The target was the acylphosphatase of Natronosporangium hydrolyticum.

Target sequence: MGWSQVDIDRVGDLTAHLAVSGHVQGVGFRRWFARAAGALGVTGWVRNEDSGDVTALLSGDPLRVTLLVRMATAGPSKADVMQVVARPTESSPTSSFEVLDG

Starting nanobody, numbered sequentially along the chain: DVQLVESGGGLVQPGGSLRLSCAASGRTFGIYTMGWFRQAPGKEREFVVAIKSDGSTKDAVSLEGRFTISRDNAKNTVYLQINSLRPEDTAVYYCASALSLFVRGEPPIDVYDYWGQGTLVTVSS

Folding the sequences together gives this model.
Amino acid sequence: MGWSQVDIDRVGDLTAHLAVSGHVQGVGFRRWFARAAGALGVTGWVRNEDSGDVTALLSGDPLRVTLLVRMATAGPSKADVMQVVARPTESSPTSSFEVLDG
Amino acid sequence: DVQLVESGGGLVQPGGSLRLSCAASGRTFGIYTMGWFRQAPGKEREFVVAIKSDGSTKDAVSLEGRFTISRDNAKNTVYLQINSLRPEDTAVYYCASALSLFVRGEPPIDVYDYWGQGTLVTVSS
């Protein structure tokens, strides 16, 4: 049995915090984003912030999390996204993807 | 985790050129945005140039295109080519990485999570 801890680390999930700025509230962003996360098998949550930002916690396959982040740069048709920042985090993900009411 | 180590700094004369390197560790190097910052004595750390995972770049307009970033994903390495060096370019140069970044302006410094220790560039006056 010759496997090593390095091989295990290569396939681990990525958990990241996402912040989206711009005209991104009141445009269907959270519902649209949750559908995209579900389609990609990404778990976590999305919420509106008092600042006007939309934030999210994303957990799953690193390539799928990264693809979801790229989708957020466009947003739904009524959104005007000015900034998207993703940061790795140690936060525990949920078992599904949830829309939070802020 | 991403660990970053800069090298290539040193003493150079005005008008010269210098190439800095940033060796990165980590299996997901290719998904990170990589950037160079600098901090001159007595000044705030400032943005120089960044390269996204898709190869697109953004540089600080005030630097007049004298700073060019490139990346070699096979070697997990980012380079900074500095041309037409001036005494005001004297600074510690830092390599930094951010997992993912989209901005219409200059990236804010606080979005970069991993930083190298820096490499000193001194341009004689």

All structures and effects on binding were computed from a model's assessment of the interface, not measured.

The first variant carried Arg27Asp in CDR1 with Phe102Gln and Val111Glu in CDR3. The starting nanobody had no reliable pose, so the old residues' contacts were unknown. The predicted effect was negative. The variant could not be placed either, leaving no structural explanation.

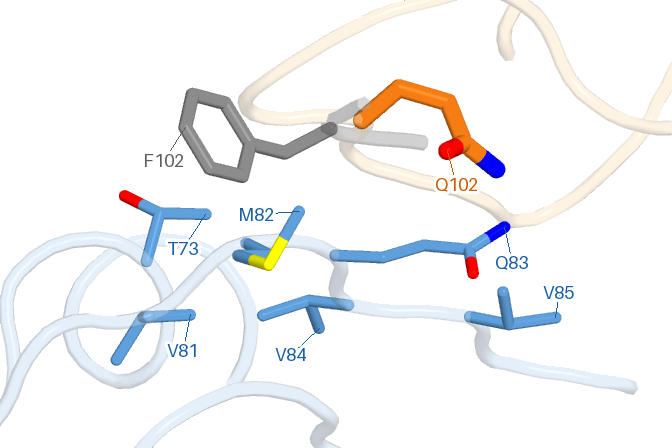
Phe102Gln near target Thr73 and Val81 to Val85, with the old side chain gray, the new one orange and target residues blue. Throughout, dashed lines are the polar contacts of just the one model drawn; the text follows the consensus of the predictions, so the two can differ.

Lys52Asp in CDR2 and Arg104Lys in CDR3 were also made in the starting sequence. They gave a predicted gain and became the baseline. A defined pose emerged, in which Lys104 formed a salt bridge with target Asp80, lay against Met82 and hydrogen-bonded to the backbone of Val81 and Met82. Asp52 had no consistent partner, though its charge reversal may also have helped.

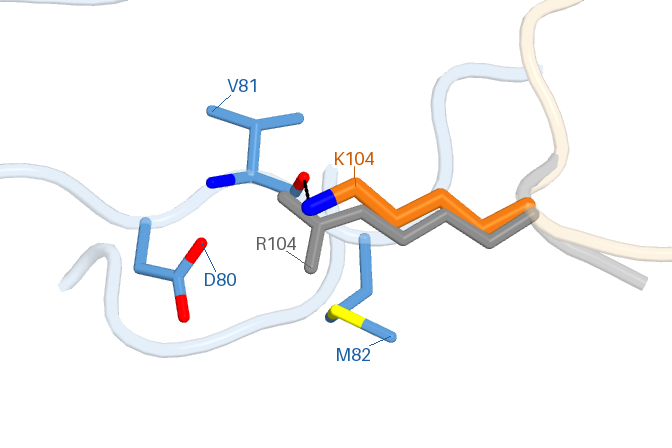
Arg104Lys with target Asp80, Val81 and Met82.

Thr28Val, Phe102Trp and Val103Tyr came next. Thr28 had no lasting contact, Val103 touched target Gln83, and Phe102 covered target Thr73 and Val81 to Val84, pairing backbones with Val84. This variant was less likely to bind, by the model. Its pose was uncertain, perhaps because the larger rings crowded the target's strand.

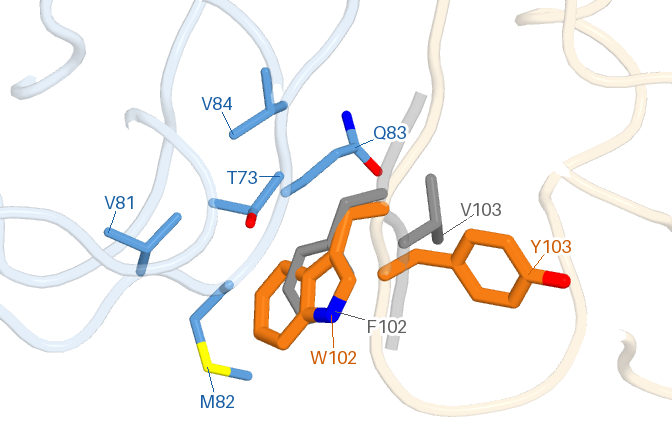
Phe102Trp and Val103Tyr with target Thr73 and Val81 to Val84.

Another variant combined Phe102Gln with Arg27Lys and Asp110Trp. Arg27 had grazed target Val11, Asp13 and Leu14, and the backbone of Asp110 had hydrogen-bonded to target Arg87. The result was a large predicted loss, with no dependable pose. Polar glutamine may have replaced the phenyl ring's packing poorly, but its effect was not isolated.

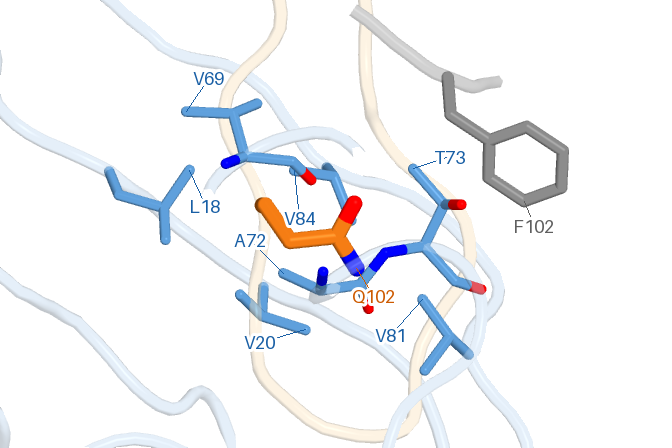
Phe102Gln laid onto the baseline pose, near target Val69, Thr73, Val81 and Val84.

Arg27Ser and Gly30Ile altered CDR1, where Gly30 had no regular contact. Predicted binding was about the same, and neither was kept. Ile30 reached target Ile8, while Ser27 found no partner and Phe102 lost target Met82. The light contacts of Arg27 appeared dispensable.

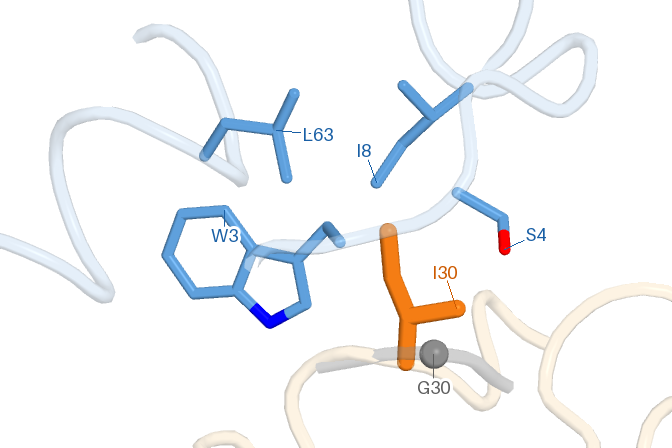
Gly30Ile with target Trp3, Ser4, Ile8 and Leu63.

Gly30Ser was paired with Phe102Leu, replacing the ring that lay between target Thr73 and the strand. The pair was predicted to weaken binding. The model no longer settled on a pose, suggesting that a smaller hydrophobic group could not stand in for the ring, although losing glycine's flexibility may have contributed.

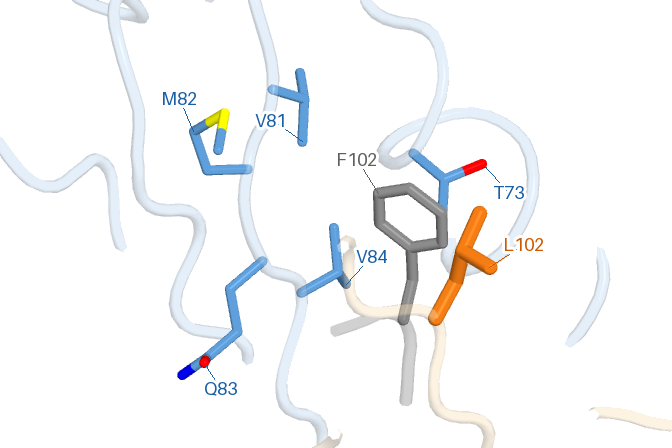
Phe102Leu with target Thr73 and Val81 to Val84.

Ser100Tyr and Tyr114Arg changed a serine that paired backbones with target Ala86 and a tyrosine that brushed target Pro88. The predicted effect was neutral, and the baseline stood. Tyr100 kept the backbone bond, packed against target Val69, Arg70 and Val84, and hydrogen-bonded to Thr73, while binder Thr28 reached target Val6. Losses may have offset this: Arg114 had no steady partner, Asp54 lost its salt bridge to target Arg70, and Lys104 lost its bond to target Val81.

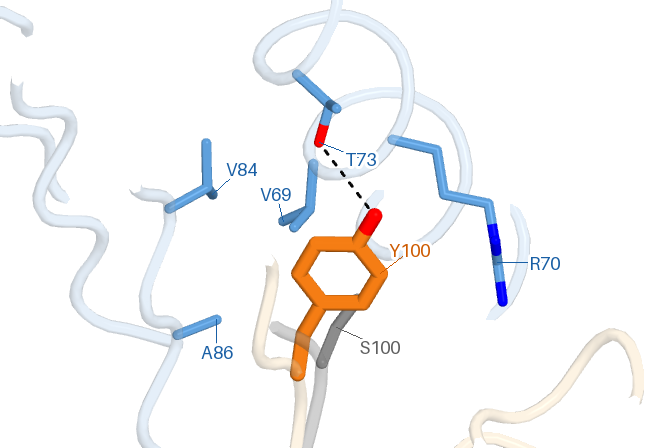
Ser100Tyr with target Val69, Arg70, Thr73, Val84 and Ala86.

Asp113Tyr and Tyr114Phe were tried together, the aspartate having formed a salt bridge with target Arg87. A predicted loss followed, and the pose became unreliable. Removing the charge opposite that arginine was a plausible cause.

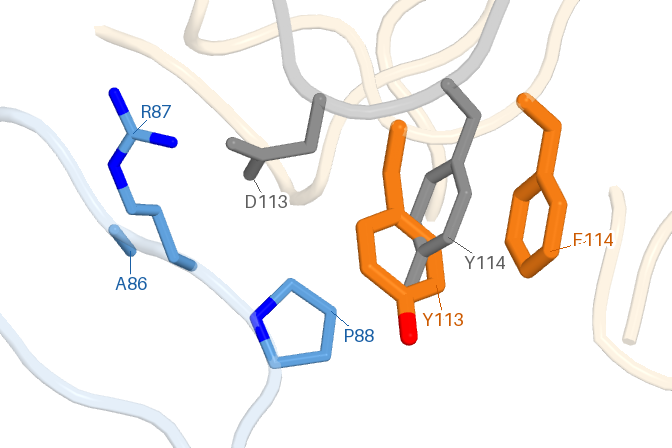
Asp113Tyr and Tyr114Phe with target Ala86, Arg87 and Pro88.

Phe29His, at a position without stable contacts, accompanied Ser100Arg, beside target Ala86. The model rated this variant less likely to bind and could not place it. Since tyrosine had been tolerated at position 100, a positive charge near the target's arginines was a likelier problem than size alone.

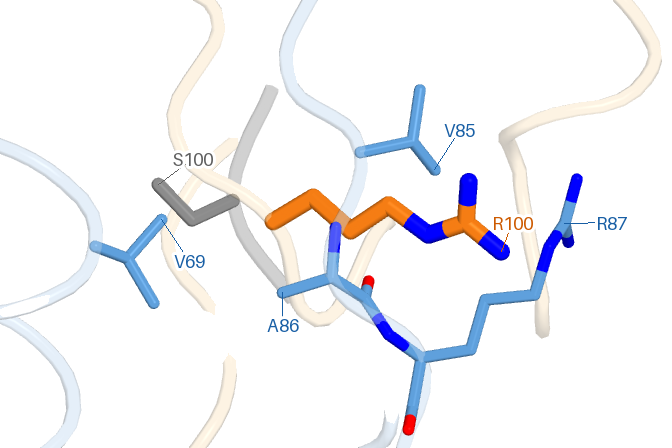
Ser100Arg laid onto the baseline pose, near target Val69, Val85, Ala86 and Arg87.

Ala98Ser, Glu106Arg and Val111Ala all fell in CDR3. Of the old residues, only Val111 had consistently touched the target, at Val85. The variant brought a large predicted gain and became the baseline. Ala111 still touched that valine, Ser98 grazed target Ala86, and Arg106 had no fixed partner. Nearby, Ser100 traded its backbone pairing with target Ala86 for a side-chain bond to the same backbone. Val103 spread onto target Thr73 and Val81 as Phe102 withdrew from Thr73 and Met82. The loop may have seated itself better, but no single substitution could be credited.

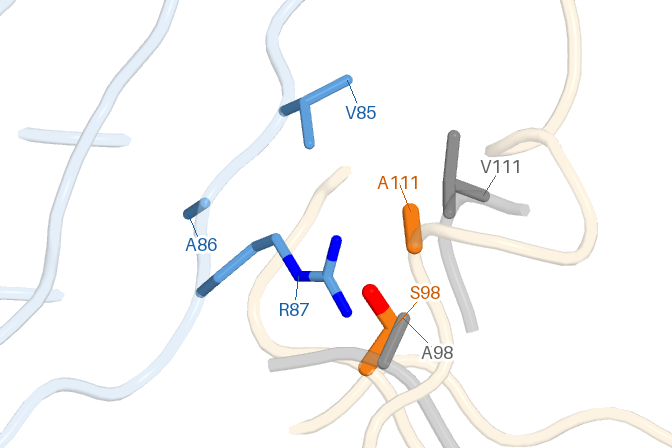
Val111Ala and Ala98Ser with target Val85, Ala86 and Arg87.

Asp54Ala, Leu101Met and Lys104Arg followed. Asp54 had formed a salt bridge with target Arg70, Leu101 had rested on target Val69 and Arg70, and Lys104 had engaged target Asp80 and Met82. The predicted effect was negative. Met101 and Arg104 kept those partners, with Met101 adding target Thr66, but Ala54 lost contact. Binder Asp52, which in this baseline also paired with target Arg70, lost that bridge, and Pro108 left target Gln83. Losing both acidic partners of the arginine seemed the likeliest cause.

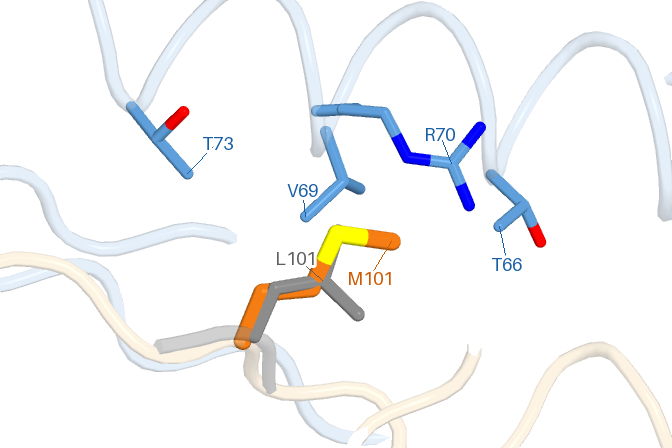
Leu101Met with target Thr66, Val69, Arg70 and Thr73.

Leu99Ile and Ser100Thr changed adjacent residues. Leu99 had nestled against target Leu14, Ala86, Arg87 and Pro88, while Ser100 had touched target Val85 and bonded to Ala86. The predicted loss was large. The binder adopted a different pose, with Ile99 reaching only target Arg87 and Pro88, and Thr100 hydrogen-bonding to Arg87. Both new side chains branch close to the backbone, which may have spoiled the fit along the strand.

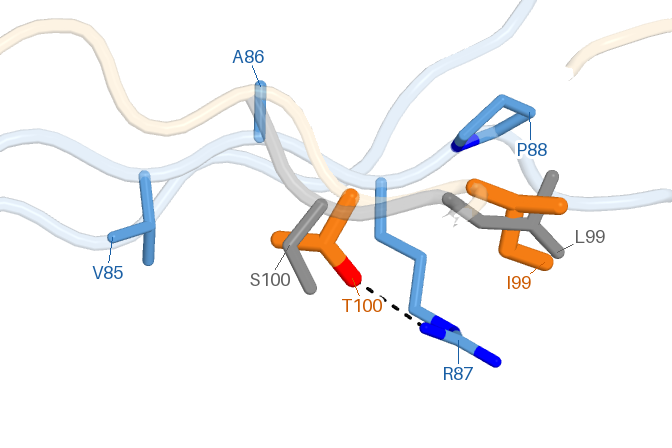
Leu99Ile and Ser100Thr with target Val85 to Pro88, the old binder laid onto the new pose.

Ser53Asn and Pro107Ile replaced a CDR2 serine that hydrogen-bonded to target Arg70 and a CDR3 proline with no persistent contact. They were predicted to strengthen binding and joined the baseline. Asn53 kept the bond and Ile107 gained no partner, so the contacts did not explain the improvement.

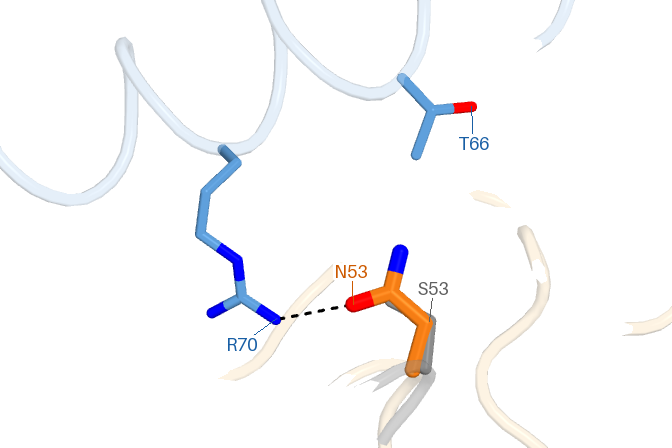
Ser53Asn with target Thr66 and Arg70.

Asp54Tyr, Leu99Ile and Phe102Tyr altered an acid paired with target Arg70, the leucine against target Leu14, and a ring that now only skimmed target Arg70 and Thr73. Binding was predicted to weaken sharply. Tyr54 lay against Arg70 without a salt bridge, and Asn53 lost its bond to that arginine. Ile99 again missed Leu14, and Tyr102 had no stable contact. These losses probably outweighed a new contact between Leu101 and target Thr73.

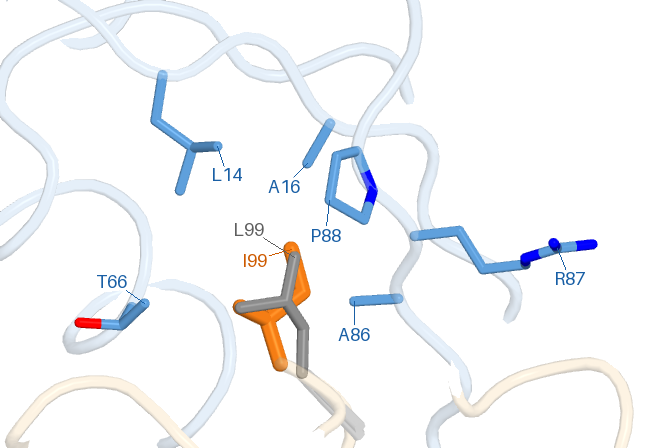
Leu99Ile with target Leu14, Ala16 and Ala86 to Pro88.

The next variant carried Asp52Lys, Leu101Ile and Gly105Asp. Asp52 had paired with target Arg70, Leu101 had lain on the same helix, and Gly105 had lightly touched target Met82. It was far less likely to bind, by the model. The pose shifted, adding backbone bonds from Ile101 to target Val84 and from Val103 and Asp105 to target Met82. However, the salt bridge at position 52 vanished, Leu99 left target Arg87, and Val103 left target Gln83 and Val84. Extra hydrogen bonds apparently could not repay the lost charge pairing and packing.

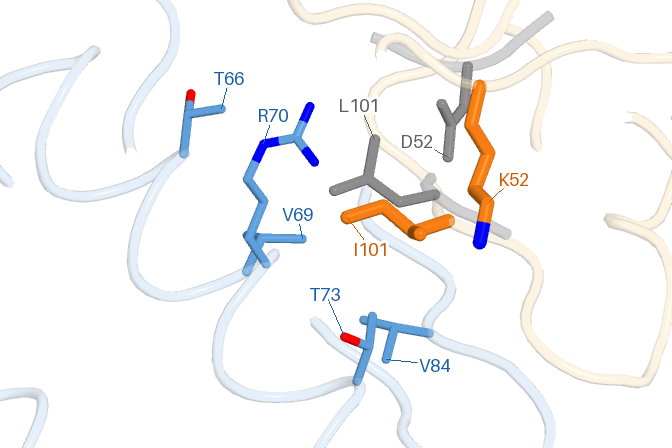
Leu101Ile and Asp52Lys with target Thr66, Val69, Arg70, Thr73 and Val84.

Val103Asn and Asp113Tyr replaced the valine covering target Thr73 and Val81 to Val84, and the aspartate that paired with target Arg87 and touched Pro88. The predicted effect was strongly negative. Asn103 hydrogen-bonded to the backbone of target Thr73 and Val81 but packed only against Thr73. Tyr113 retained just Pro88, and Leu99 also lost Arg87. Reduced nonpolar packing and the missing salt bridge could each have been responsible.

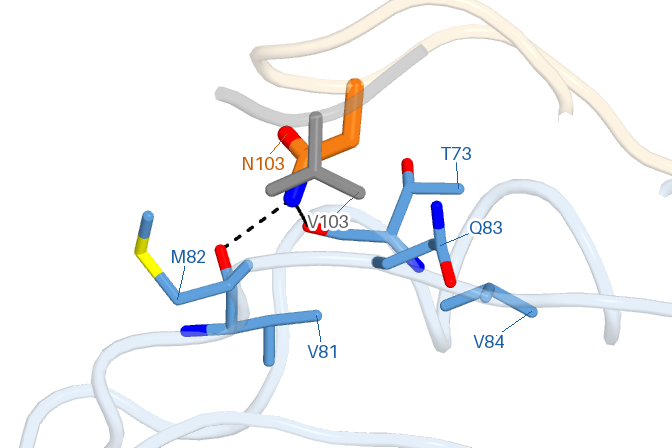
Val103Asn with target Thr73 and Val81 to Val84.

Pro108Ile and Asp110Ser changed a proline resting on target Gln83 and an aspartate whose backbone bonded to target Arg87. A large predicted loss resulted. Both contacts survived and so offered no explanation. The proline's rigidity or the aspartate's charge may have mattered.

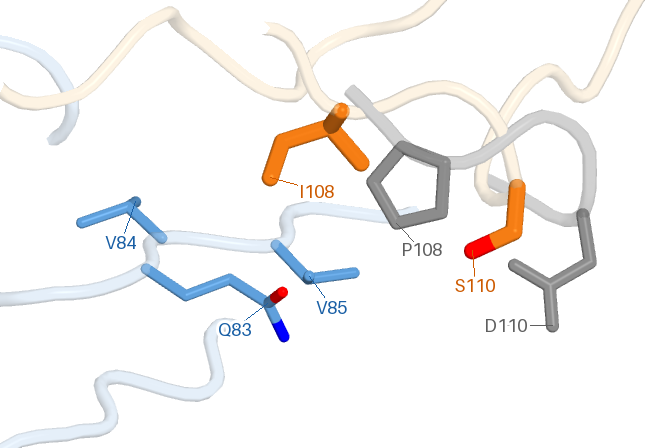
Pro108Ile and Asp110Ser with target Gln83, Val84 and Val85, the old binder laid onto the new pose.

Ser100Leu and Val103Tyr replaced the serine bonded to target Ala86 and the valine between target Thr73 and the strand. They were predicted to weaken binding greatly, and no trustworthy pose remained. Leucine lacks serine's hydrogen-bonding hydroxyl, and tyrosine may have been too large for the valine's site.

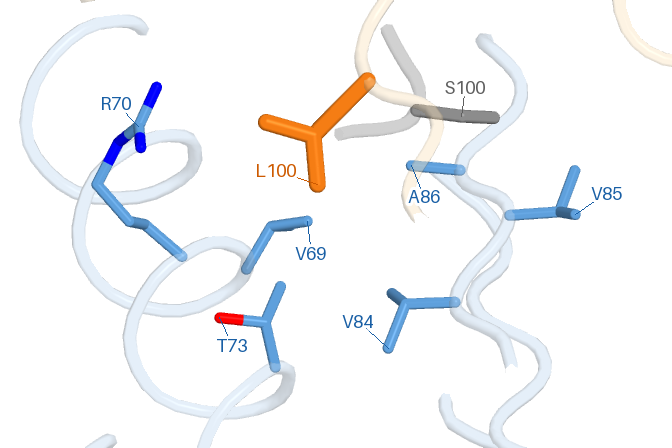
Ser100Leu with target Val69, Arg70, Thr73 and Val84 to Ala86.

The best design overall carried Lys52Asp, Ser53Asn, Ala98Ser, Arg104Lys, Glu106Arg, Pro107Ile and Val111Ala. It had a confidently modelled interface and a large predicted gain over the start.

Final sequence: DVQLVESGGGLVQPGGSLRLSCAASGRTFGIYTMGWFRQAPGKEREFVVAIDNDGSTKDAVSLEGRFTISRDNAKNTVYLQINSLRPEDTAVYYCASSLSLFVKGRIPIDAYDYWGQGTLVTVSS

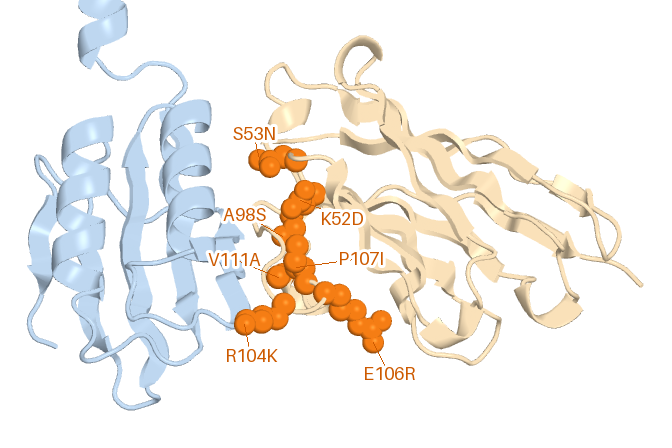
The final complex, with the target pale blue, the binder pale orange and side chains that differ from the start as orange spheres.

The predictions favored a binder whose CDR3 lay along target Asp80 to Pro88, with complementary charges at both ends: Lys104 opposite target Asp80, and Asp113 opposite target Arg87. On the neighboring helix, they favored surrounding target Arg70 with acids at binder positions 52 and 54 and a hydrogen-bonding residue at 53. Binder Leu99, Leu101 and Val103 supplied aliphatic packing, and the small hydroxyl side chain of Ser100 bonded to the target's backbone. The model also preferred keeping binder Phe102, Pro108 and Asp110, despite their modest final contacts.

Because substitutions always came in groups, the cautions for individual positions remained inferences. The predictions argued against removing the acids facing the target's arginines, against isoleucine at binder position 99, and against a bulky or polar residue at 103. New hydrogen bonds were not favored when they came at the cost of salt bridges and close packing.